# Side-chain replacements in a nanobody against an EAL domain protein

The target is an EAL domain-containing protein from an unclassified Chromohalobacter.

Target sequence: METAQFHDIDLAYNQLQHARRLGAQIAFDDFGSGVSSLTYASQLPIDIVKIDPEAIRHLVKRPQQRRFVSGIIDMAHAMQRIVLAEGVETPDQLDVLRHMGCDMGLS

Starting nanobody, numbered sequentially along the chain: QVQLQESGGGLVQAGGSLRLSCAASGNTLINLGMGWYRQAPGKERELVAGITYDGSTNYADSVKGRFTISRDNAKNTVYLQMNSLKPEDTAVYYCAVFPNFRLRNRDGVLYWGQGTQVTVSS

Folding the sequences together gives this model.
Amino acid sequence: METAQFHDIDLAYNQLQHARRLGAQIAFDDFGSGVSSLTYASQLPIDIVKIDPEAIRHLVKRPQQRRFVSGIIDMAHAMQRIVLAEGVETPDQLDVLRHMGCDMGLS
Amino acid sequence: QVQLQESGGGLVQAGGSLRLSCAASGNTLINLGMGWYRQAPGKERELVAGITYDGSTNYADSVKGRFTISRDNAKNTVYLQMNSLKPEDTAVYYCAVFPNFRLRNRDGVLYWGQGTQVTVSS
């Protein structure tokens, strides 16, 4: 294991914490697009997990998509993060996301 | 981005009443709680009252029976009715938005308002 990787993670943590102290909120984009992103999300002071519009597009009509997004929301909440769903275009999508416990939406 | 705009603060005689309002704008709040914190000079910011999206409330012991929190989800607005005010209630009152699972944890507040001064004279 290279020492540089360890120092890079510690440096990133400190930089993100400094930004948070200045009032910034830290968002983790494209969550769920890769398995490794879960590990880094748990190690960094992430405030918001953003769900991509592609994951929301078919939410109302596809039960498997709903199970996938629900899993992301539950996982984020277990890590004490909030969820922002992007690409929320319809009241039906909003109602589904509310039932799942999603915290915020953006069109 | 969520922006919070407080109103309703001011100077009032002990025993009087004030009603604070706070409107949220920006991103859509789906399942977020809203509430009020206050900070007196030289003290830490403390929770006064919180309300979940579904209407469950929580109050600091020092204000129970005197303050009532409510919200209008259609307007994304939270209210704090403050009755029987005491000089000890003098503080800057901050509107807050938070996830329901972080209701009592000030470090879990996502968005703060600018604050409104409430001064209770004897």

Every structure and outcome here is a computed prediction, and none is a laboratory measurement.

## P99->H

The starting nanobody is the first working design, the reference against which variants are judged. Its P99, in CDR3, rests on target I82. Given P99->H, it is predicted to bind no differently, and proline stays.

Histidine keeps the I82 contact. Binder N27 gains target M104, while F101 and R102 lose their hold on target Q80, suggesting that neither Q80 contact is indispensable.

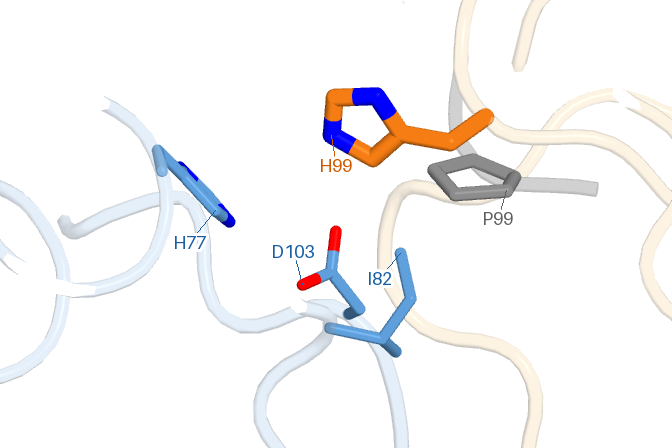
P99->H near target H77, I82 and D103, with the old side chain gray, the new one orange and target residues blue. In every panel, a dashed line is a polar contact in that particular model; a bond that most other predictions lack is treated as absent in the text.

## F101->L, R102->E and Y111->K

In CDR3, F101 lies against target H77 and Q80, R102 hydrogen-bonds to the Q80 backbone, and Y111 touches target Q25 and M104, hydrogen-bonding to Q25. With these replacements, predicted binding suffers, and the variant is dropped.

None of the new residues holds a steady contact. Removing both aromatic rings and reversing a charge probably loosens the loop's grip, though the individual costs cannot be separated.

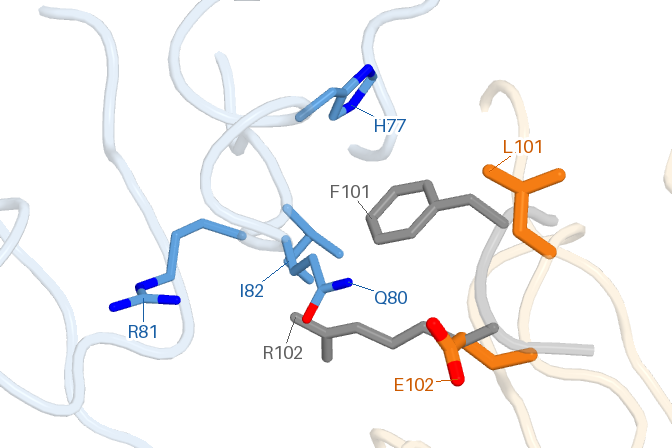
F101->L and R102->E near target H77, Q80, R81 and I82.

## F101->W

Here the phenyl ring beside target H77 and Q80 is enlarged. F101->W leaves modelled binding about as it is, so phenylalanine remains.

The indole extends to target R81 and I82 as well. There is evidently room for it, but broader coverage alone brings no clear benefit.

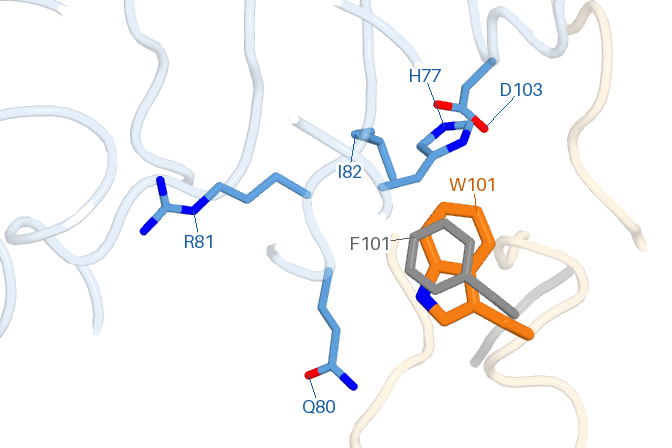
F101->W among target H77, Q80, R81, I82 and D103.

## Y53->W

Y53, in CDR2, lies against target R98 and hydrogen-bonds to it. The Y53->W mutant is expected to bind much as the working design does, and is not adopted.

Tryptophan keeps the packing without the hydrogen bond, and binder Y111 loses its bond to target Q25. Aromatic faces pair well with arginine, which may matter more here than the tyrosine hydroxyl.

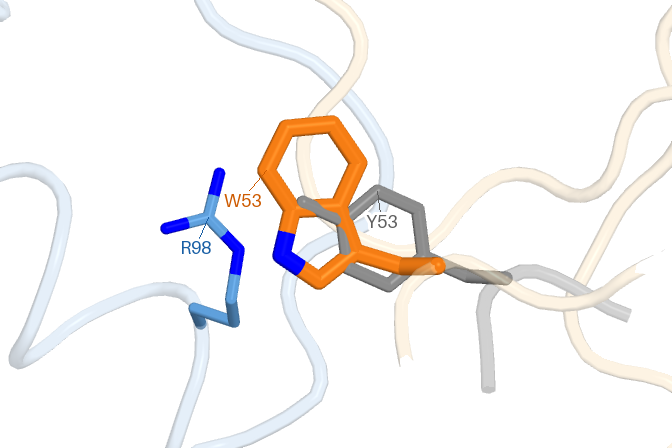
Y53->W beside target R98.

## L32->P

L32, in CDR1, touches target D103 and M104. Predicted affinity following L32->P turns out lower, and leucine is retained.

Proline makes no steady contact. Binder T28 and I30 pick up some contacts, but N31 loses its backbone pairing with target D103, and L110 its backbone bond to target Q25. Proline restricts main-chain geometry and may distort the neighboring CDR1 backbone.

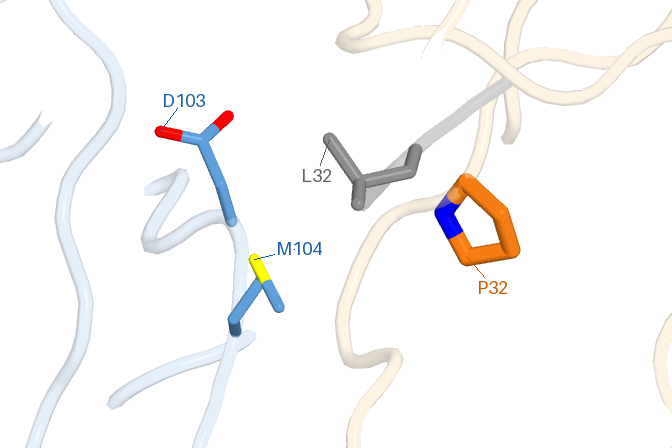
L32->P beside target D103 and M104.

## T28->I, L32->A and R104->G

T28, in CDR1, touches target G105 and pairs with its backbone. L32 meets target D103 and M104, while binder R104, in CDR3, has no steady partner. With all three replaced, the nanobody is predicted to bind about as before, so the working design stands.

I28 keeps the pairing and reaches target V88, A32 only grazes target D103, and G104 stays out of contact. Binder I30 and F101 gain contacts as Y111 leaves target Q25. Gains and losses may cancel, but the tolerance of alanine suggests that proline's problem is more than lost leucine packing.

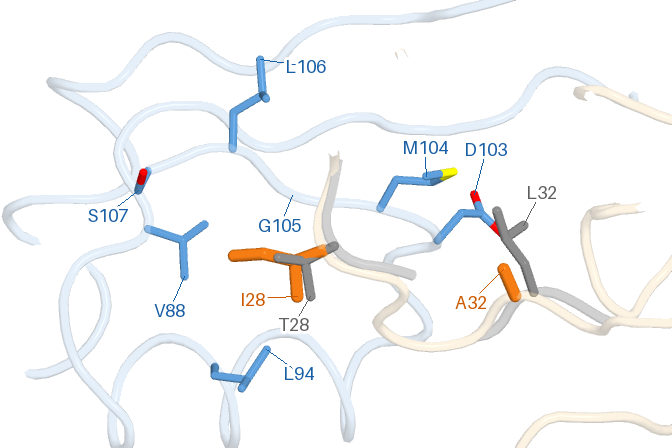
T28->I and L32->A near target V88, D103, M104 and G105.

## N31->S, Y53->D and F101->V

N31, in CDR1, hydrogen-bonds to the backbone of target R98, C102 and D103, and touches R98 and G101. Y53 also holds target R98, and F101 covers target H77 and Q80. Computed binding suffers with these replacements, and none is kept.

Serine preserves the bonds to C102 and D103 but lets go of R98. D53 scarcely reaches that arginine despite its opposite charge, and V101 has no steady contact. The shorter side chains probably leave too much surface uncovered.

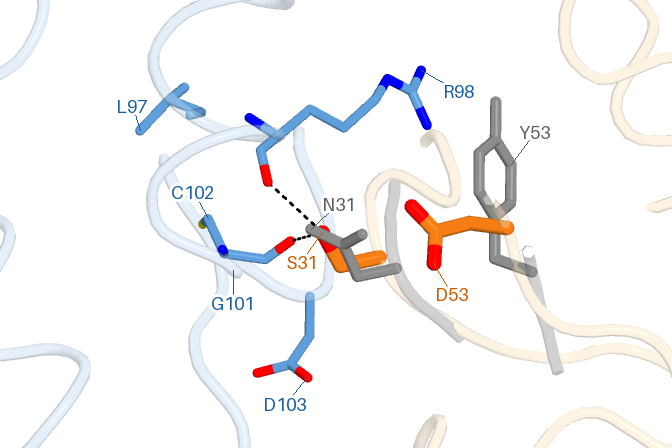
N31->S and Y53->D near target R98, G101, C102 and D103.

## I30->Y

I30, in CDR1, nestles among target L94, L97, R98, C102, D103 and M104, and pairs with the D103 backbone. I30->Y weakens predicted binding, so isoleucine stays.

Tyrosine keeps the pairing but trades target L97 for G105, while binder T28, N31 and Y111 each lose packing. A long ring with a polar tip seems a poor fit for this largely hydrophobic pocket.

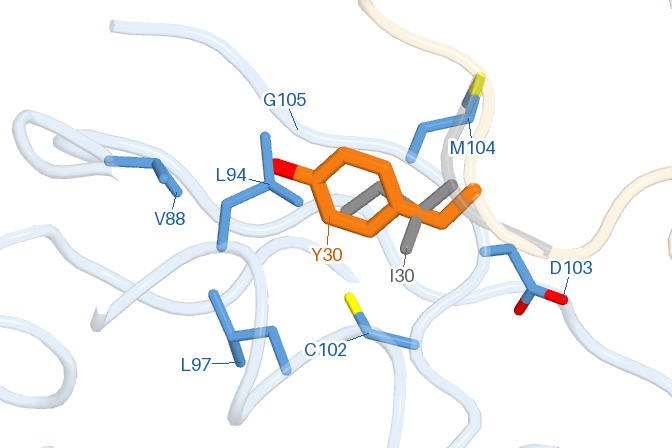
I30->Y among target L94, L97, C102, M104 and G105.

## P99->W, R102->L and Y111->N

P99 rests on target I82, R102 bonds to the backbone of target Q80, and Y111 meets target Q25 and M104. The triple mutant is expected to bind less avidly than the working design, and is set aside.

W99 spreads over target Q80, R81 and I82, but binder F101 loses Q80, L102 has no steady partner, and N111 only brushes Q25. The added bulk apparently fails to compensate. Positions 102 and 111 again change together, so their roles remain entangled.

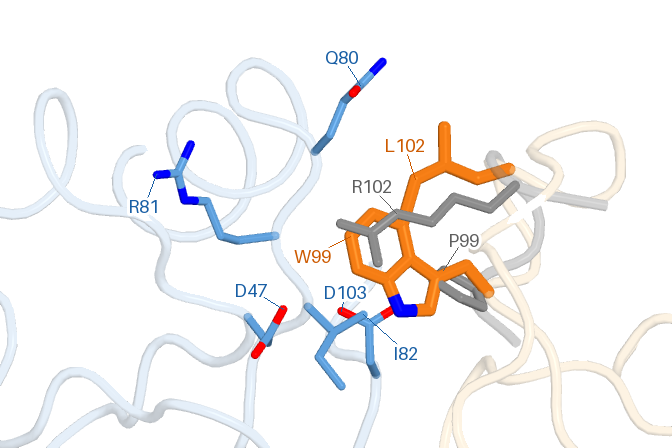
P99->W and R102->L near target Q80, R81 and I82.

## I30->L

This replacement moves the branch point of the side chain that sits against target L94, L97 and R98. Expected affinity following I30->L is essentially unchanged, and isoleucine is retained.

Leucine loses L97 and R98 but keeps L94, the target's C102 to M104 stretch and the backbone pairing. An aliphatic residue of the same size appears to suit the pocket better than tyrosine.

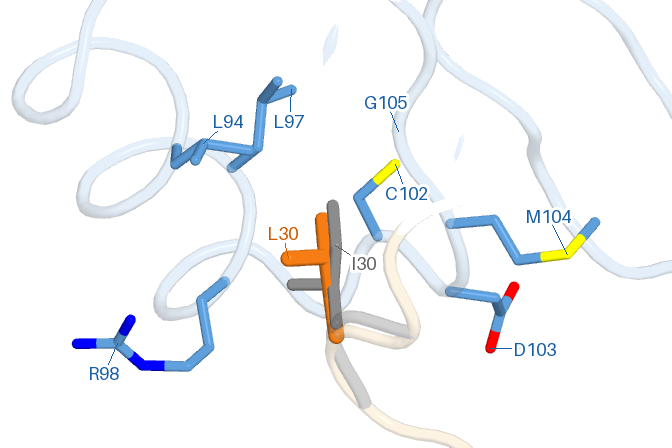
I30->L among target L94, L97, R98, C102 and M104.

## L32->A, N100->D and F101->W

L32 touches target D103 and M104, N100 in CDR3 has no steady contact, and F101 meets target H77 and Q80. Given these replacements, the nanobody is predicted to bind better, and this variant becomes the working design.

W101 covers target H77, Q80, R81 and I82, and now hydrogen-bonds to H77 and D103. A32 barely reaches D103, D100 makes no steady contact, and binder Y111 leaves target Q25. Tryptophan alone gives neither these bonds nor a gain, so its companions may help position the indole. The credit belongs to the combination.

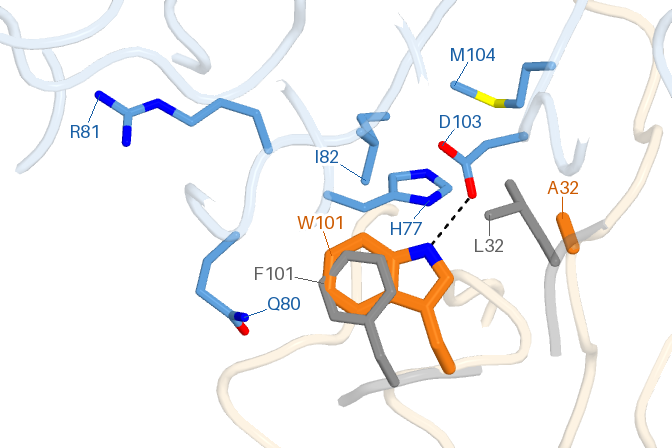
F101->W and L32->A near target H77, Q80, R81, D103 and M104.

## L29->E, I30->V and Y111->F

L29, in CDR1, skims target R98, D103 and M104. I30 fills its pocket, and Y111 now rests only on target M104. Predicted binding suffers severely with these replacements, and the variant is discarded.

The complex cannot be placed with confidence, so contacts offer no explanation. A new charge beside target D103 or an underfilled pocket could contribute, but both are conjectures.

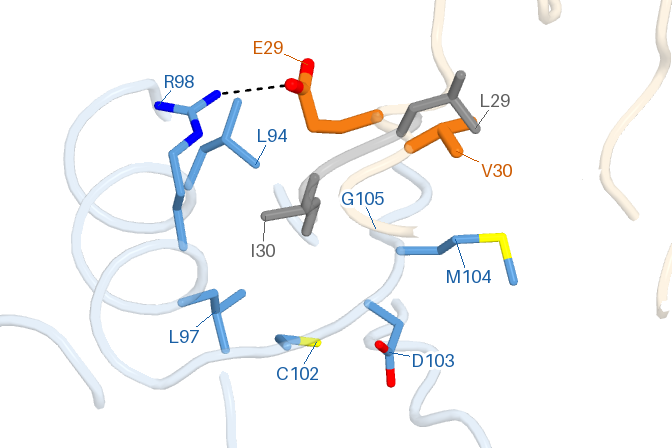
I30->V and L29->E near target L94, L97, R98, D103 and M104.

## N31->R

The N31 side chain hydrogen-bonds to the backbone of target R98 and C102, while its main chain pairs with C102 and D103. N31->R greatly weakens modelled binding, so asparagine stays.

Arginine preserves the main-chain pairing but loses the side-chain bonds and the contact with target G101. It is probably too long to serve those backbone groups, and it brings positive charge close to target R98.

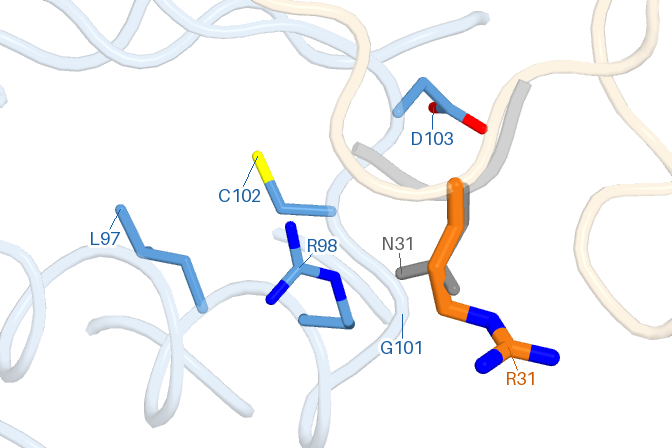
N31->R near target R98, G101, C102 and D103.

## I30->L, R102->W and L110->W

I30 occupies the pocket, and R102 bonds to target Q80. L110, in CDR3, lies on target I82 and bonds through its backbone to target Q25. This mutant is expected to bind far less avidly than the working design, and is not carried forward.

L30 loses target L94, L97 and R98, and binder Y53 loses its bond to R98. W102 touches Q80 without bonding, while W110 adds target M104. Since I30->L is tolerated alone in the starting design, the bulky tryptophans may be shifting the fit, though no replacement is isolated.

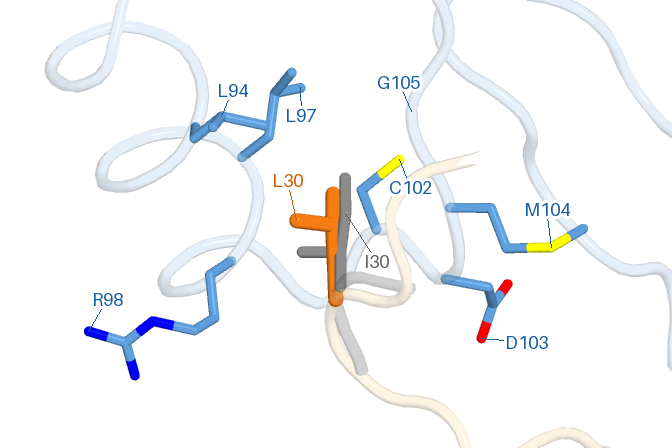
I30->L near target L94, L97, R98, C102 and M104.

## L110->Y

This variant changes only the leucine that meets target I82 and Q25. Predicted affinity following L110->Y turns out lower, and leucine remains.

Tyrosine keeps both interactions, and binder R102 gains packing on target Q80. The contacts do not explain the decline.

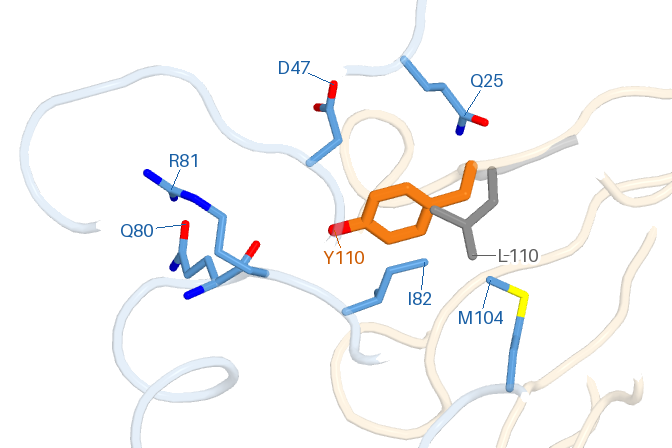
L110->Y near target Q25, I82 and M104.

## T28->I

T28 touches target G105 and pairs with its backbone. Given T28->I, the nanobody is predicted to bind better, and the replacement joins the working design.

Isoleucine keeps the pairing and adds target V88 and L106. It is beta-branched like threonine, but offers these hydrophobic neighbors a larger, nonpolar surface. Its earlier appearance, in a different combination, brings no net gain and no L106 contact at this position, so the benefit may depend on context.

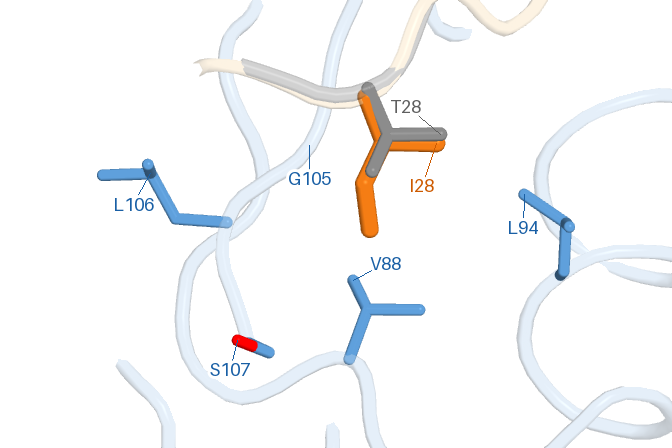
T28->I near target V88, G105 and L106.

## The resulting design

The best design carries T28->I, L32->A, N100->D and F101->W. It is predicted to bind far better than the starting nanobody, with moderate confidence in the modelled interface.

Final sequence: QVQLQESGGGLVQAGGSLRLSCAASGNILINAGMGWYRQAPGKERELVAGITYDGSTNYADSVKGRFTISRDNAKNTVYLQMNSLKPEDTAVYYCAVFPDWRLRNRDGVLYWGQGTQVTVSS

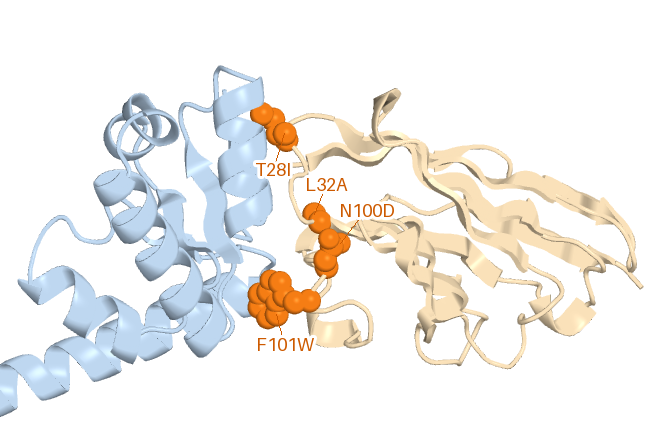
The final complex, with the target pale blue, the binder pale orange and side chains that differ from the start as orange spheres.

## What this target asks of a binder

The predictions favor a CDR1 whose backbone pairs with target C102, D103 and G105. Along it, they favor isoleucine at binder position 28 for target V88 and L106, isoleucine or leucine at 30 for the pocket beside target L94, and asparagine at 31 to bond with the target backbone. Position 32 can be small, and either tyrosine or tryptophan at 53 covers target R98.

In CDR3, they favor tryptophan at 101, bridging target H77 and D103, when accompanied by A32 and D100. Leucine at 110 suits target I82. R102 and Y111 are sensible to retain, although neither is tested alone.

The predictions disfavor tyrosine at 30 or 110, proline at 32 and especially arginine at 31, as well as combinations that strip several aromatic contacts or add bulk at both 102 and 110. Side chains that fit their neighbors while preserving the backbone pairing are expected to do more than those that merely touch more surface.